Engineer: The target is a peptidylprolyl isomerase from Basidiomycota.

Target sequence: MAKPGNRVSMRYVGKLQNGSVFDSNTKGRPFSFRLGKGEVIKGWDEGVKGMQVGSERRLTCPPHLAYGKTKLPGIPANSTLIFDVKLLEIK

Starting binder sequence: EEEEFEEDEDDEGGGELSYLSRRARRRIVRLLVRAAREGNDEEARELLRGFFIPRNLMRYLFREVRRYRGNPDAFRRFLRRHLLGR

Predicted structure:
Amino acid sequence: MAKPGNRVSMRYVGKLQNGSVFDSNTKGRPFSFRLGKGEVIKGWDEGVKGMQVGSERRLTCPPHLAYGKTKLPGIPANSTLIFDVKLLEIK
Amino acid sequence: EEEEFEEDEDDEGGGELSYLSRRARRRIVRLLVRAAREGNDEEARELLRGFFIPRNLMRYLFREVRRYRGNPDAFRRFLRRHLLGR
Repeated sequence: MAKPGNRVSMRYVGKLQNGSVFDSNTKGRPFSFRLGKGEVIKGWDEGVKGMQVGSERRLTCPPHLAYGKTKLPGIPANSTLIFDVKLLEIK
Repeated sequence: EEEEFEEDEDDEGGGELSYLSRRARRRIVRLLVRAAREGNDEEARELLRGFFIPRNLMRYLFREVRRYRGNPDAFRRFLRRHLLGR
């Protein structure tokens, strides 16, 4: 299962609460990062822990676990974000 | 500890990269400034792939890399003010 310090490879679909997709990784090269090191939003660093390879989770990230007060292209300030994630690999 | 810094320069939560650790933000800024200096945008994109940067933000950042081509010091100042909340 995924633990802090592991490098993990993932698929994801990120949506606003209204269902609009603002980012995704469903084909091609998977997204890879080191878990628990602040390379992703806090909701991911916390929500991916304990996932088994091949499993899927829906992560609901309130603003303090996502982008907070910061407005980003396609993501309003203070947004709650919904991510469907799939753990492909622990390296 | 959290302050209302959206109008202030020391706001840790005000910049577009504020959701990342300080170490991650430093490395991202370094790679972007190097791309502006050296014009190796594809190498920089490859090295940045390990950080979760939304696709539209990544596109915007490399538009700014091209805008600041040859002016790395100006770009570093721009990134600090607009992406780090400085």

Analyst: Every structure and binding outcome here is computed rather than measured.

Engineer: True or false: E16M would cost the binder some of its binding to the target.

Analyst: False; it gains a great deal of predicted binding and becomes the baseline. Binder loop residue 16 rests against the target's Leu72 before and after, but greasy methionine probably suits that leucine better than charged glutamate. The binder's Pro54 also settles against target Ile75, and its Leu57 against Leu72 and Pro73, although its Ser18 loses a hydrogen bond to target Thr70.

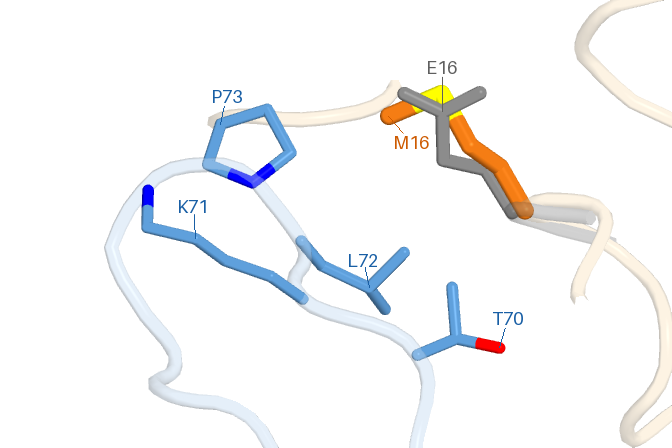
E16M beside target Thr70, Lys71, Leu72 and Pro73, with the old side chain gray, the new one orange and target residues blue. Dashes in these pictures mark polar contacts in a single prediction; the text counts only contacts that most of the models share.

Engineer: Do M16Y and Y60F disrupt the binder's association with the target?

Analyst: Yes, predicted association weakens, so the baseline stays. The binder's Tyr16 still meets target Leu72, and its Ser18 regains the bond to Thr70. However, its Leu57 leaves Leu72, and position 60 in its third helix loses steady contact with target Pro73. Thinner coverage of that hydrophobic loop may explain the loss, with either change responsible.

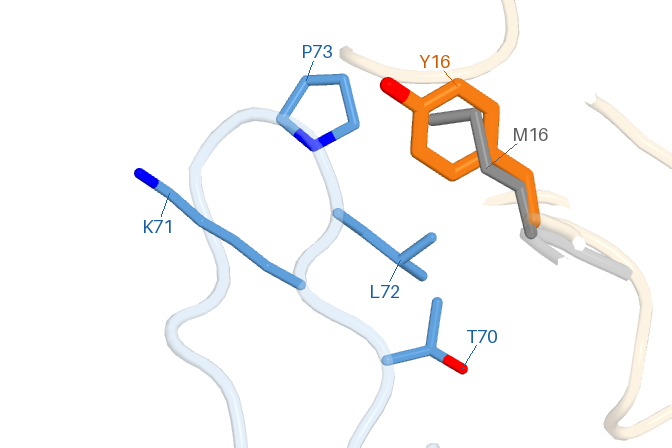
M16Y beside target Thr70, Lys71, Leu72 and Pro73.

Engineer: Does F52I reduce binding to the target?

Analyst: Yes, predicted binding falls sharply, leaving no reliable bound model. The binder's Phe52 reaches from a loop into a pocket lined by target Tyr12, Phe31, Val40, Trp44 and Phe83, while its backbone hydrogen-bonds to that of Glu39. Isoleucine is hydrophobic too, but is shorter and branched, and probably cannot fill this aromatic pocket as a flat ring does.

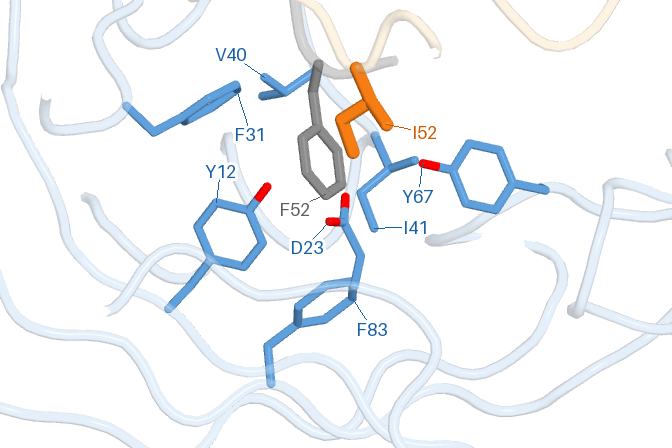
F52I among target Tyr12, Phe31, Val40 and Phe83.

Engineer: True or false: G14H, S18V, F52D and R55N together would cost some binding.

Analyst: True, much of the predicted binding is lost, and the binder's placement becomes uncertain. In the baseline, its Gly14 backbone bonds to target Thr70, its Ser18 grazes that residue, and its Arg55 backbone bonds to target Asp23. Putting a charged aspartate in place of the pocket ring is the likeliest culprit, though the four changes cannot be separated.

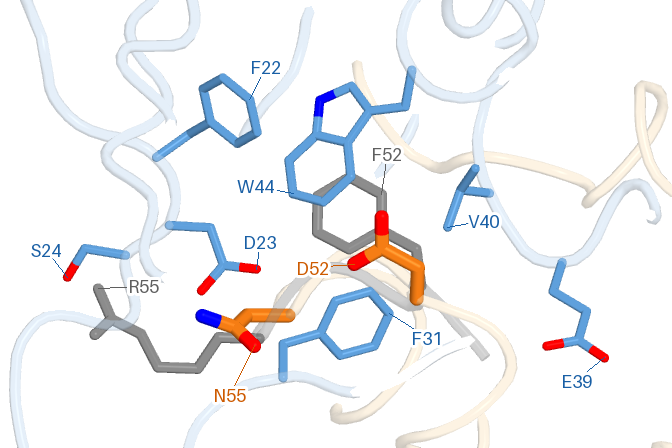
F52D and R55N overlaid on the baseline pose, near target Asp23, Ser24, Phe31 and Trp44.

Engineer: Does R49N disrupt association?

Analyst: No, predicted association is essentially unaffected, and the baseline keeps arginine. The binder's loop residue Arg49 lies against target Arg29, close to a like charge. Asparagine removes that repulsion but only brushes target Arg29, Phe31 and Ser32, so the relief and the lost packing may cancel.

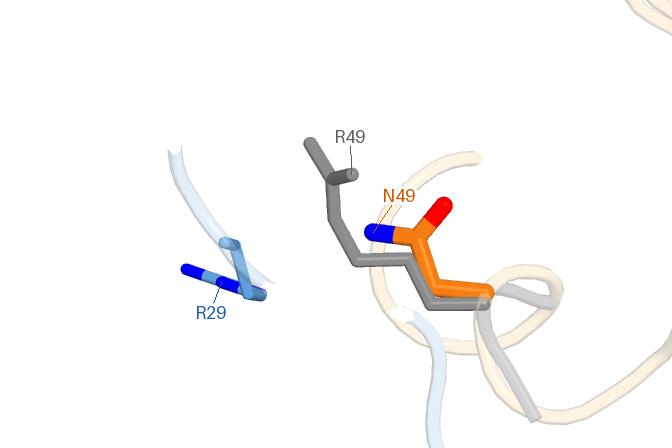
R49N beside target Arg29.

Engineer: Do E6D and F51I reduce binding?

Analyst: No, they increase predicted binding, and both enter the baseline. Binder position 6 has no lasting target contact either way. In the loop beside the pocket, the binder's Phe51 lies against target Glu39, whereas Ile51 only skims Glu39 and Phe31. The binder's Leu20 also loses contact with target Val40. These contacts do not explain the gain, and neither change can take the credit alone.

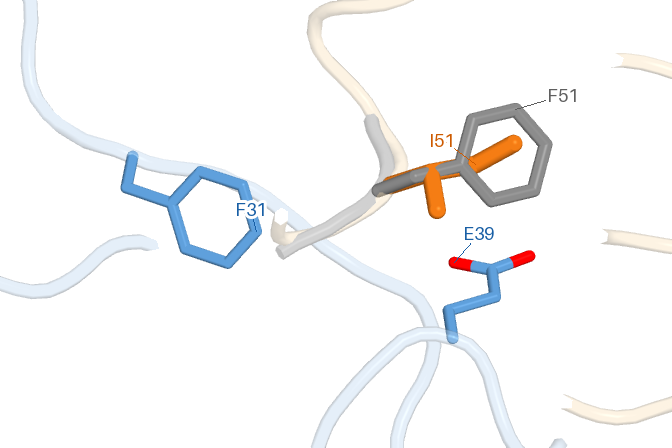
F51I near target Phe31 and Glu39.

Engineer: True or false: I51L and P54D would cost some binding.

Analyst: True, the predicted loss is large, with no convincing complex. The binder's Ile51 makes only slight contact, but its loop residue Pro54 nestles against target Tyr67 and Ile75. Aspartate would bring charge to that hydrophobic patch and loosen the backbone near the pocket ring. That makes P54D the stronger suspect, without clearing I51L.

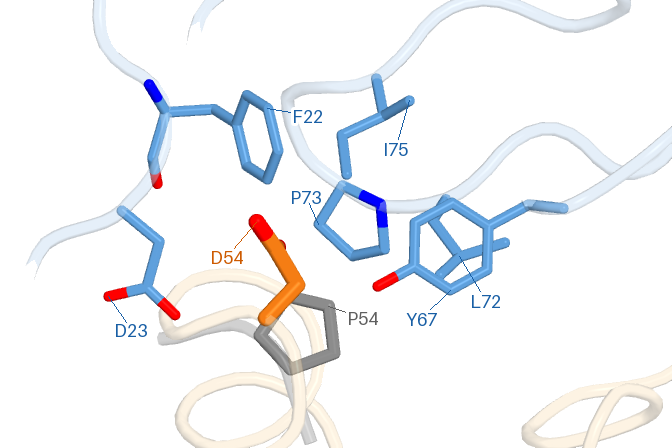
P54D overlaid on the baseline pose, near target Tyr67, Pro73 and Ile75.

Engineer: Do M16Q, Y19Q, A24G and P54D disrupt association?

Analyst: Yes, predicted association is severely disrupted, and the pose cannot be trusted. In this baseline, the binder's Met16 touches target Pro73, its Tyr19 covers Ile41 and Tyr67, and its Pro54 meets Tyr67 and Ile75. All three turn polar, which plausibly undoes that packing. The binder's Ala24 hardly reaches target Gly38, but glycine there could also destabilize the first helix.

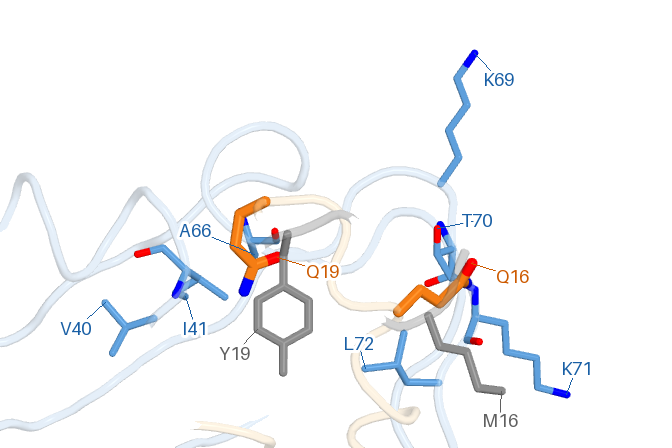
Y19Q and M16Q overlaid on the baseline pose, near target Ile41, Ala66, Thr70 and Leu72.

Engineer: Does F52Y reduce binding?

Analyst: No, it increases predicted binding and joins the baseline. The binder's ring stays against target Tyr12, Phe31 and Val40, trades contact with Phe83 for Trp44, and keeps its backbone bond to Glu39. It adds a hydrogen bond to target Asp23, and the binder's Arg55 gains one to the backbone of target Ser24. Tyrosine likely works because it preserves the aromatic fit while offering a hydroxyl to the pocket's acidic residue.

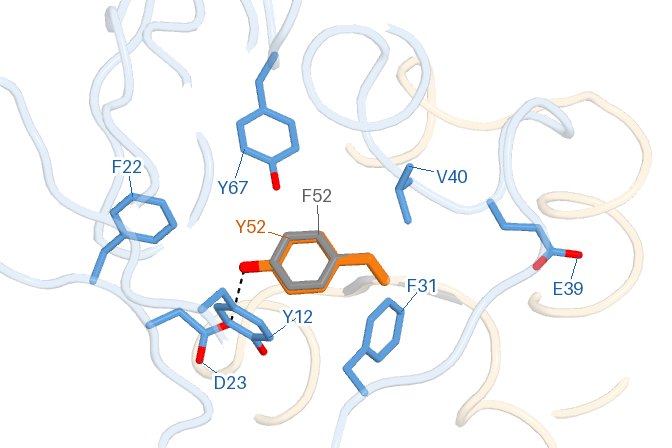
F52Y among target Tyr12, Asp23, Phe31 and Val40.

Engineer: True or false: Y19L and E46P would cost some binding.

Analyst: True, predicted binding drops steeply, and no dependable pose emerges. Leucine offers less surface than the binder's Tyr19 for covering target Ile41 and Tyr67. Proline removes the salt bridge from the binder's Glu46 to target Arg29 and may distort the second helix. Either could account for the result.

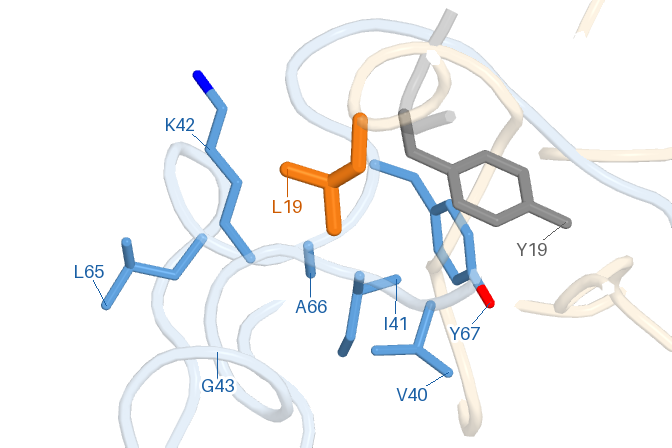
Y19L overlaid on the baseline pose, near target Ile41, Ala66 and Tyr67.

Engineer: Do E12I, L20R, E46W and R49Y disrupt association?

Analyst: Yes, heavily in the prediction, which cannot place the binder with confidence. Its Glu12 has no stable target contact, but its Leu20 leans on target Glu39, and its Glu46 and Arg49 both meet target Arg29. Arginine at 20 might seem to complement Glu39, yet any benefit is hidden here. Losing the salt bridge and crowding two rings near Arg29 are possible causes.

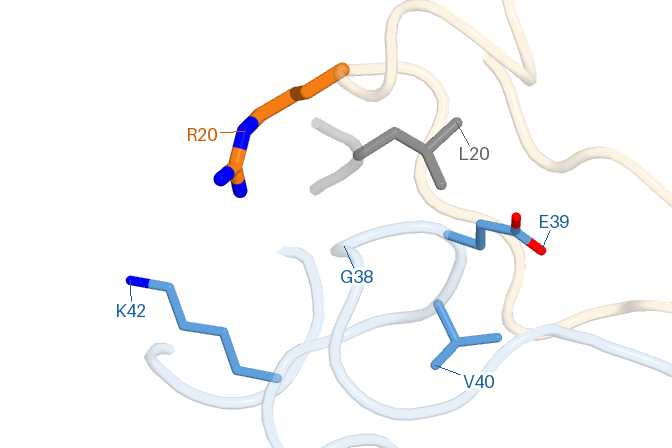
L20R near target Gly38, Glu39, Val40 and Lys42.

Engineer: Do G14D, A36L, L47G and N56P reduce binding?

Analyst: No, predicted binding rises, and all four carry forward. Binder position 56 stays against target Pro73, where proline offers a nonpolar ring and may steady the start of the third helix. The binder's Tyr52 regains target Phe83. Against that, its Arg55 loses some packing on target Asp23 and a hydrogen bond to Ser24, and its position 14 goes from a backbone bond with Thr70 to a glancing touch. Binder helix positions 36 and 47 make no consistent target contact. The gain belongs to the set as a whole.

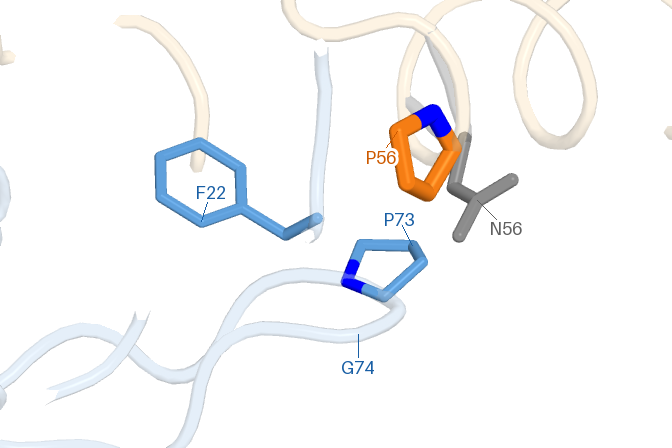
N56P near target Phe22, Pro73 and Gly74.

Engineer: True or false: G15M, Y19W, G50A and Y52L would cost some binding.

Analyst: True, a great deal of predicted binding goes, along with any credible pose. Leucine has neither the ring nor the hydroxyl that the binder's Tyr52 uses in the pocket, which echoes F52I. The other changes add bulk where the binder's Gly15 skims target Thr70, its Tyr19 meets Ile41 and Tyr67, and its Gly50 passes Phe31, Ser32, Phe33 and Glu39, so they may contribute.

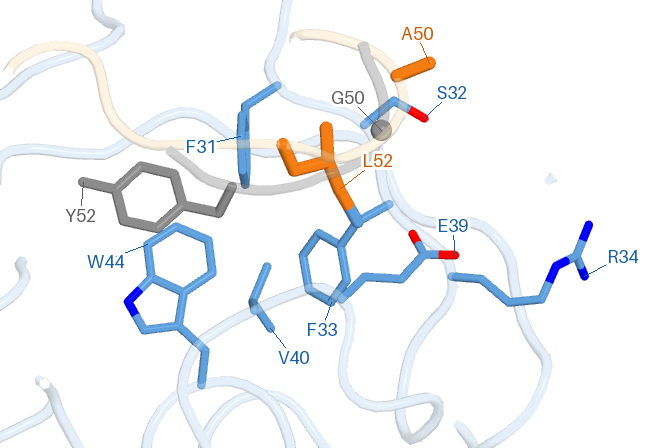
Y52L and G50A near target Phe31, Phe33, Val40 and Trp44.

Engineer: Do L20Y, E46V, I51P and Y52D disrupt association?

Analyst: Yes, predicted association collapses, leaving the bound arrangement unresolved. Aspartate at binder position 52 would put a negative charge in a hydrophobic pocket, near target Asp23, and proline at 51 could bend the loop that presents it. The salt bridge to target Arg29 also goes, and a larger residue replaces the binder's Leu20 against target Glu39. I suspect position 52 most, but nothing here isolates it.

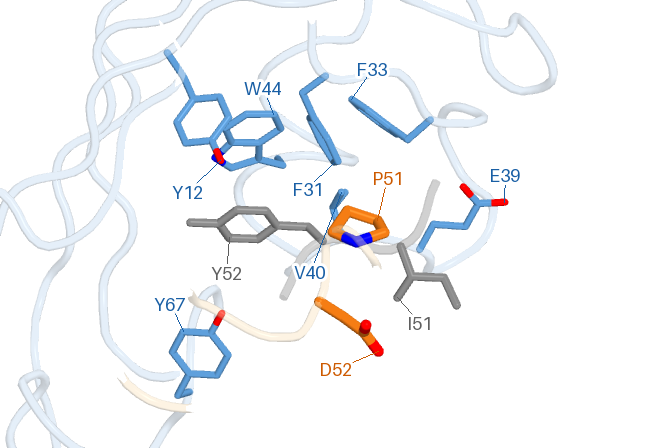
Y52D and I51P near target Tyr12, Phe31, Glu39 and Trp44.

Engineer: Does G15L reduce binding?

Analyst: Yes, it reduces predicted binding, so glycine stays. This binder loop position only grazes target Thr70 with either residue, and the contacts do not account for the loss. The loop may need glycine's backbone freedom.

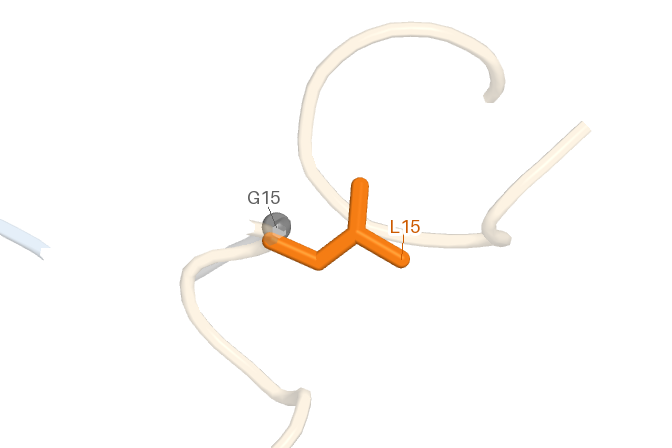
G15L, with no target residue close enough to be drawn.

Engineer: True or false: R59E would cost some binding.

Analyst: False; predicted binding is retained at about the same level, and the baseline is unchanged. Position 59 in the binder's third helix has no steady target contact with either charge, which probably explains the tolerance.

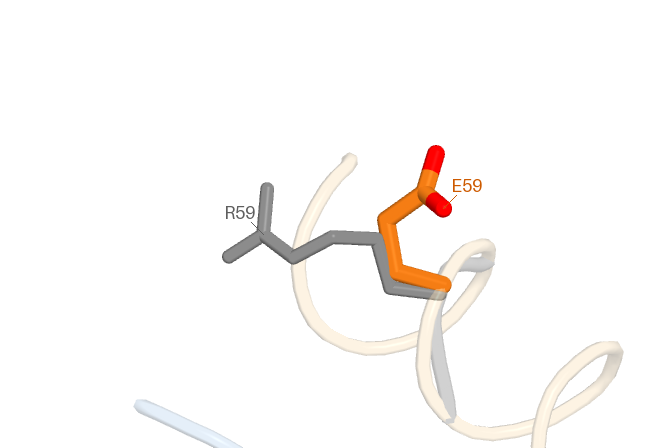
R59E, with no target residue near enough to show.

Engineer: Does V33L disrupt association?

Analyst: No, predicted association is about the same, and valine stays. Neither residue engages the target from this spot in the binder's first helix, so a modest hydrophobic swap seems to matter little.

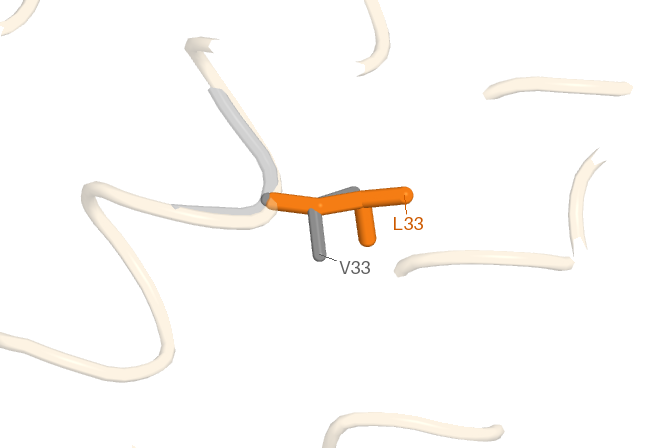
V33L, with no target residue within drawing range.

Engineer: Which design comes out best overall?

Analyst: The baseline carrying E6D, G14D, E16M, A36L, L47G, F51I, F52Y and N56P. Its predicted binding is far better than the starting design's, and its interface is modelled with confidence.

Final binder sequence: EEEEFDEDEDDEGDGMLSYLSRRARRRIVRLLVRALREGNDEEAREGLRGIYIPRPLMRYLFREVRRYRGNPDAFRRFLRRHLLGR

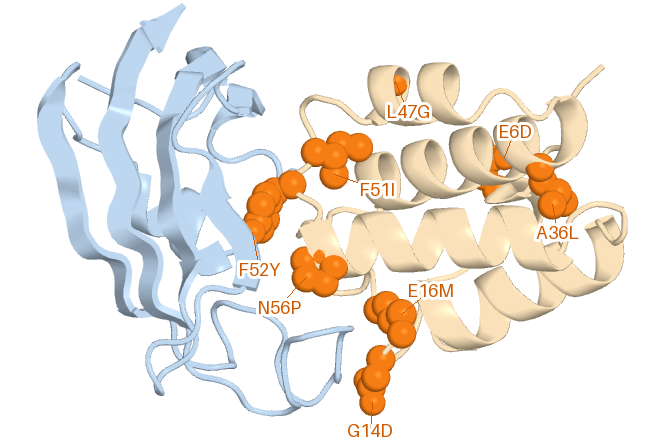
The whole final complex, with the target pale blue, the binder pale orange and side chains that differ from the start as orange spheres.

Engineer: What does this target want from a binder?

Analyst: The predictions favor an aromatic ring at binder position 52, filling the pocket of target Tyr12, Phe31, Val40, Trp44 and Phe83. Tyrosine does best of those tried and also hydrogen-bonds to Asp23. They also favor hydrophobic cover for the target's Leu72, Pro73 and Ile75. Methionine at binder position 16 is the best-supported choice there, accompanied by Pro54, Pro56, Leu57 and Tyr60.

The best model also keeps the binder's Tyr19 on target Ile41 and Tyr67, Leu20 on Glu39, and salt bridges from Glu46 to Arg29 and Arg55 to Asp23. These positions change only in combinations, so their individual worth is less certain. Backbone bonds join the binder's Ser21 to target Gly38 and its Tyr52 to Glu39.

The predictions argue against aliphatic or acidic residues at binder position 52, against leucine in place of Gly15 and, more tentatively, against polar replacements at 16, 19 and 54. The single changes tried at 33, 49 and 59 make little predicted difference.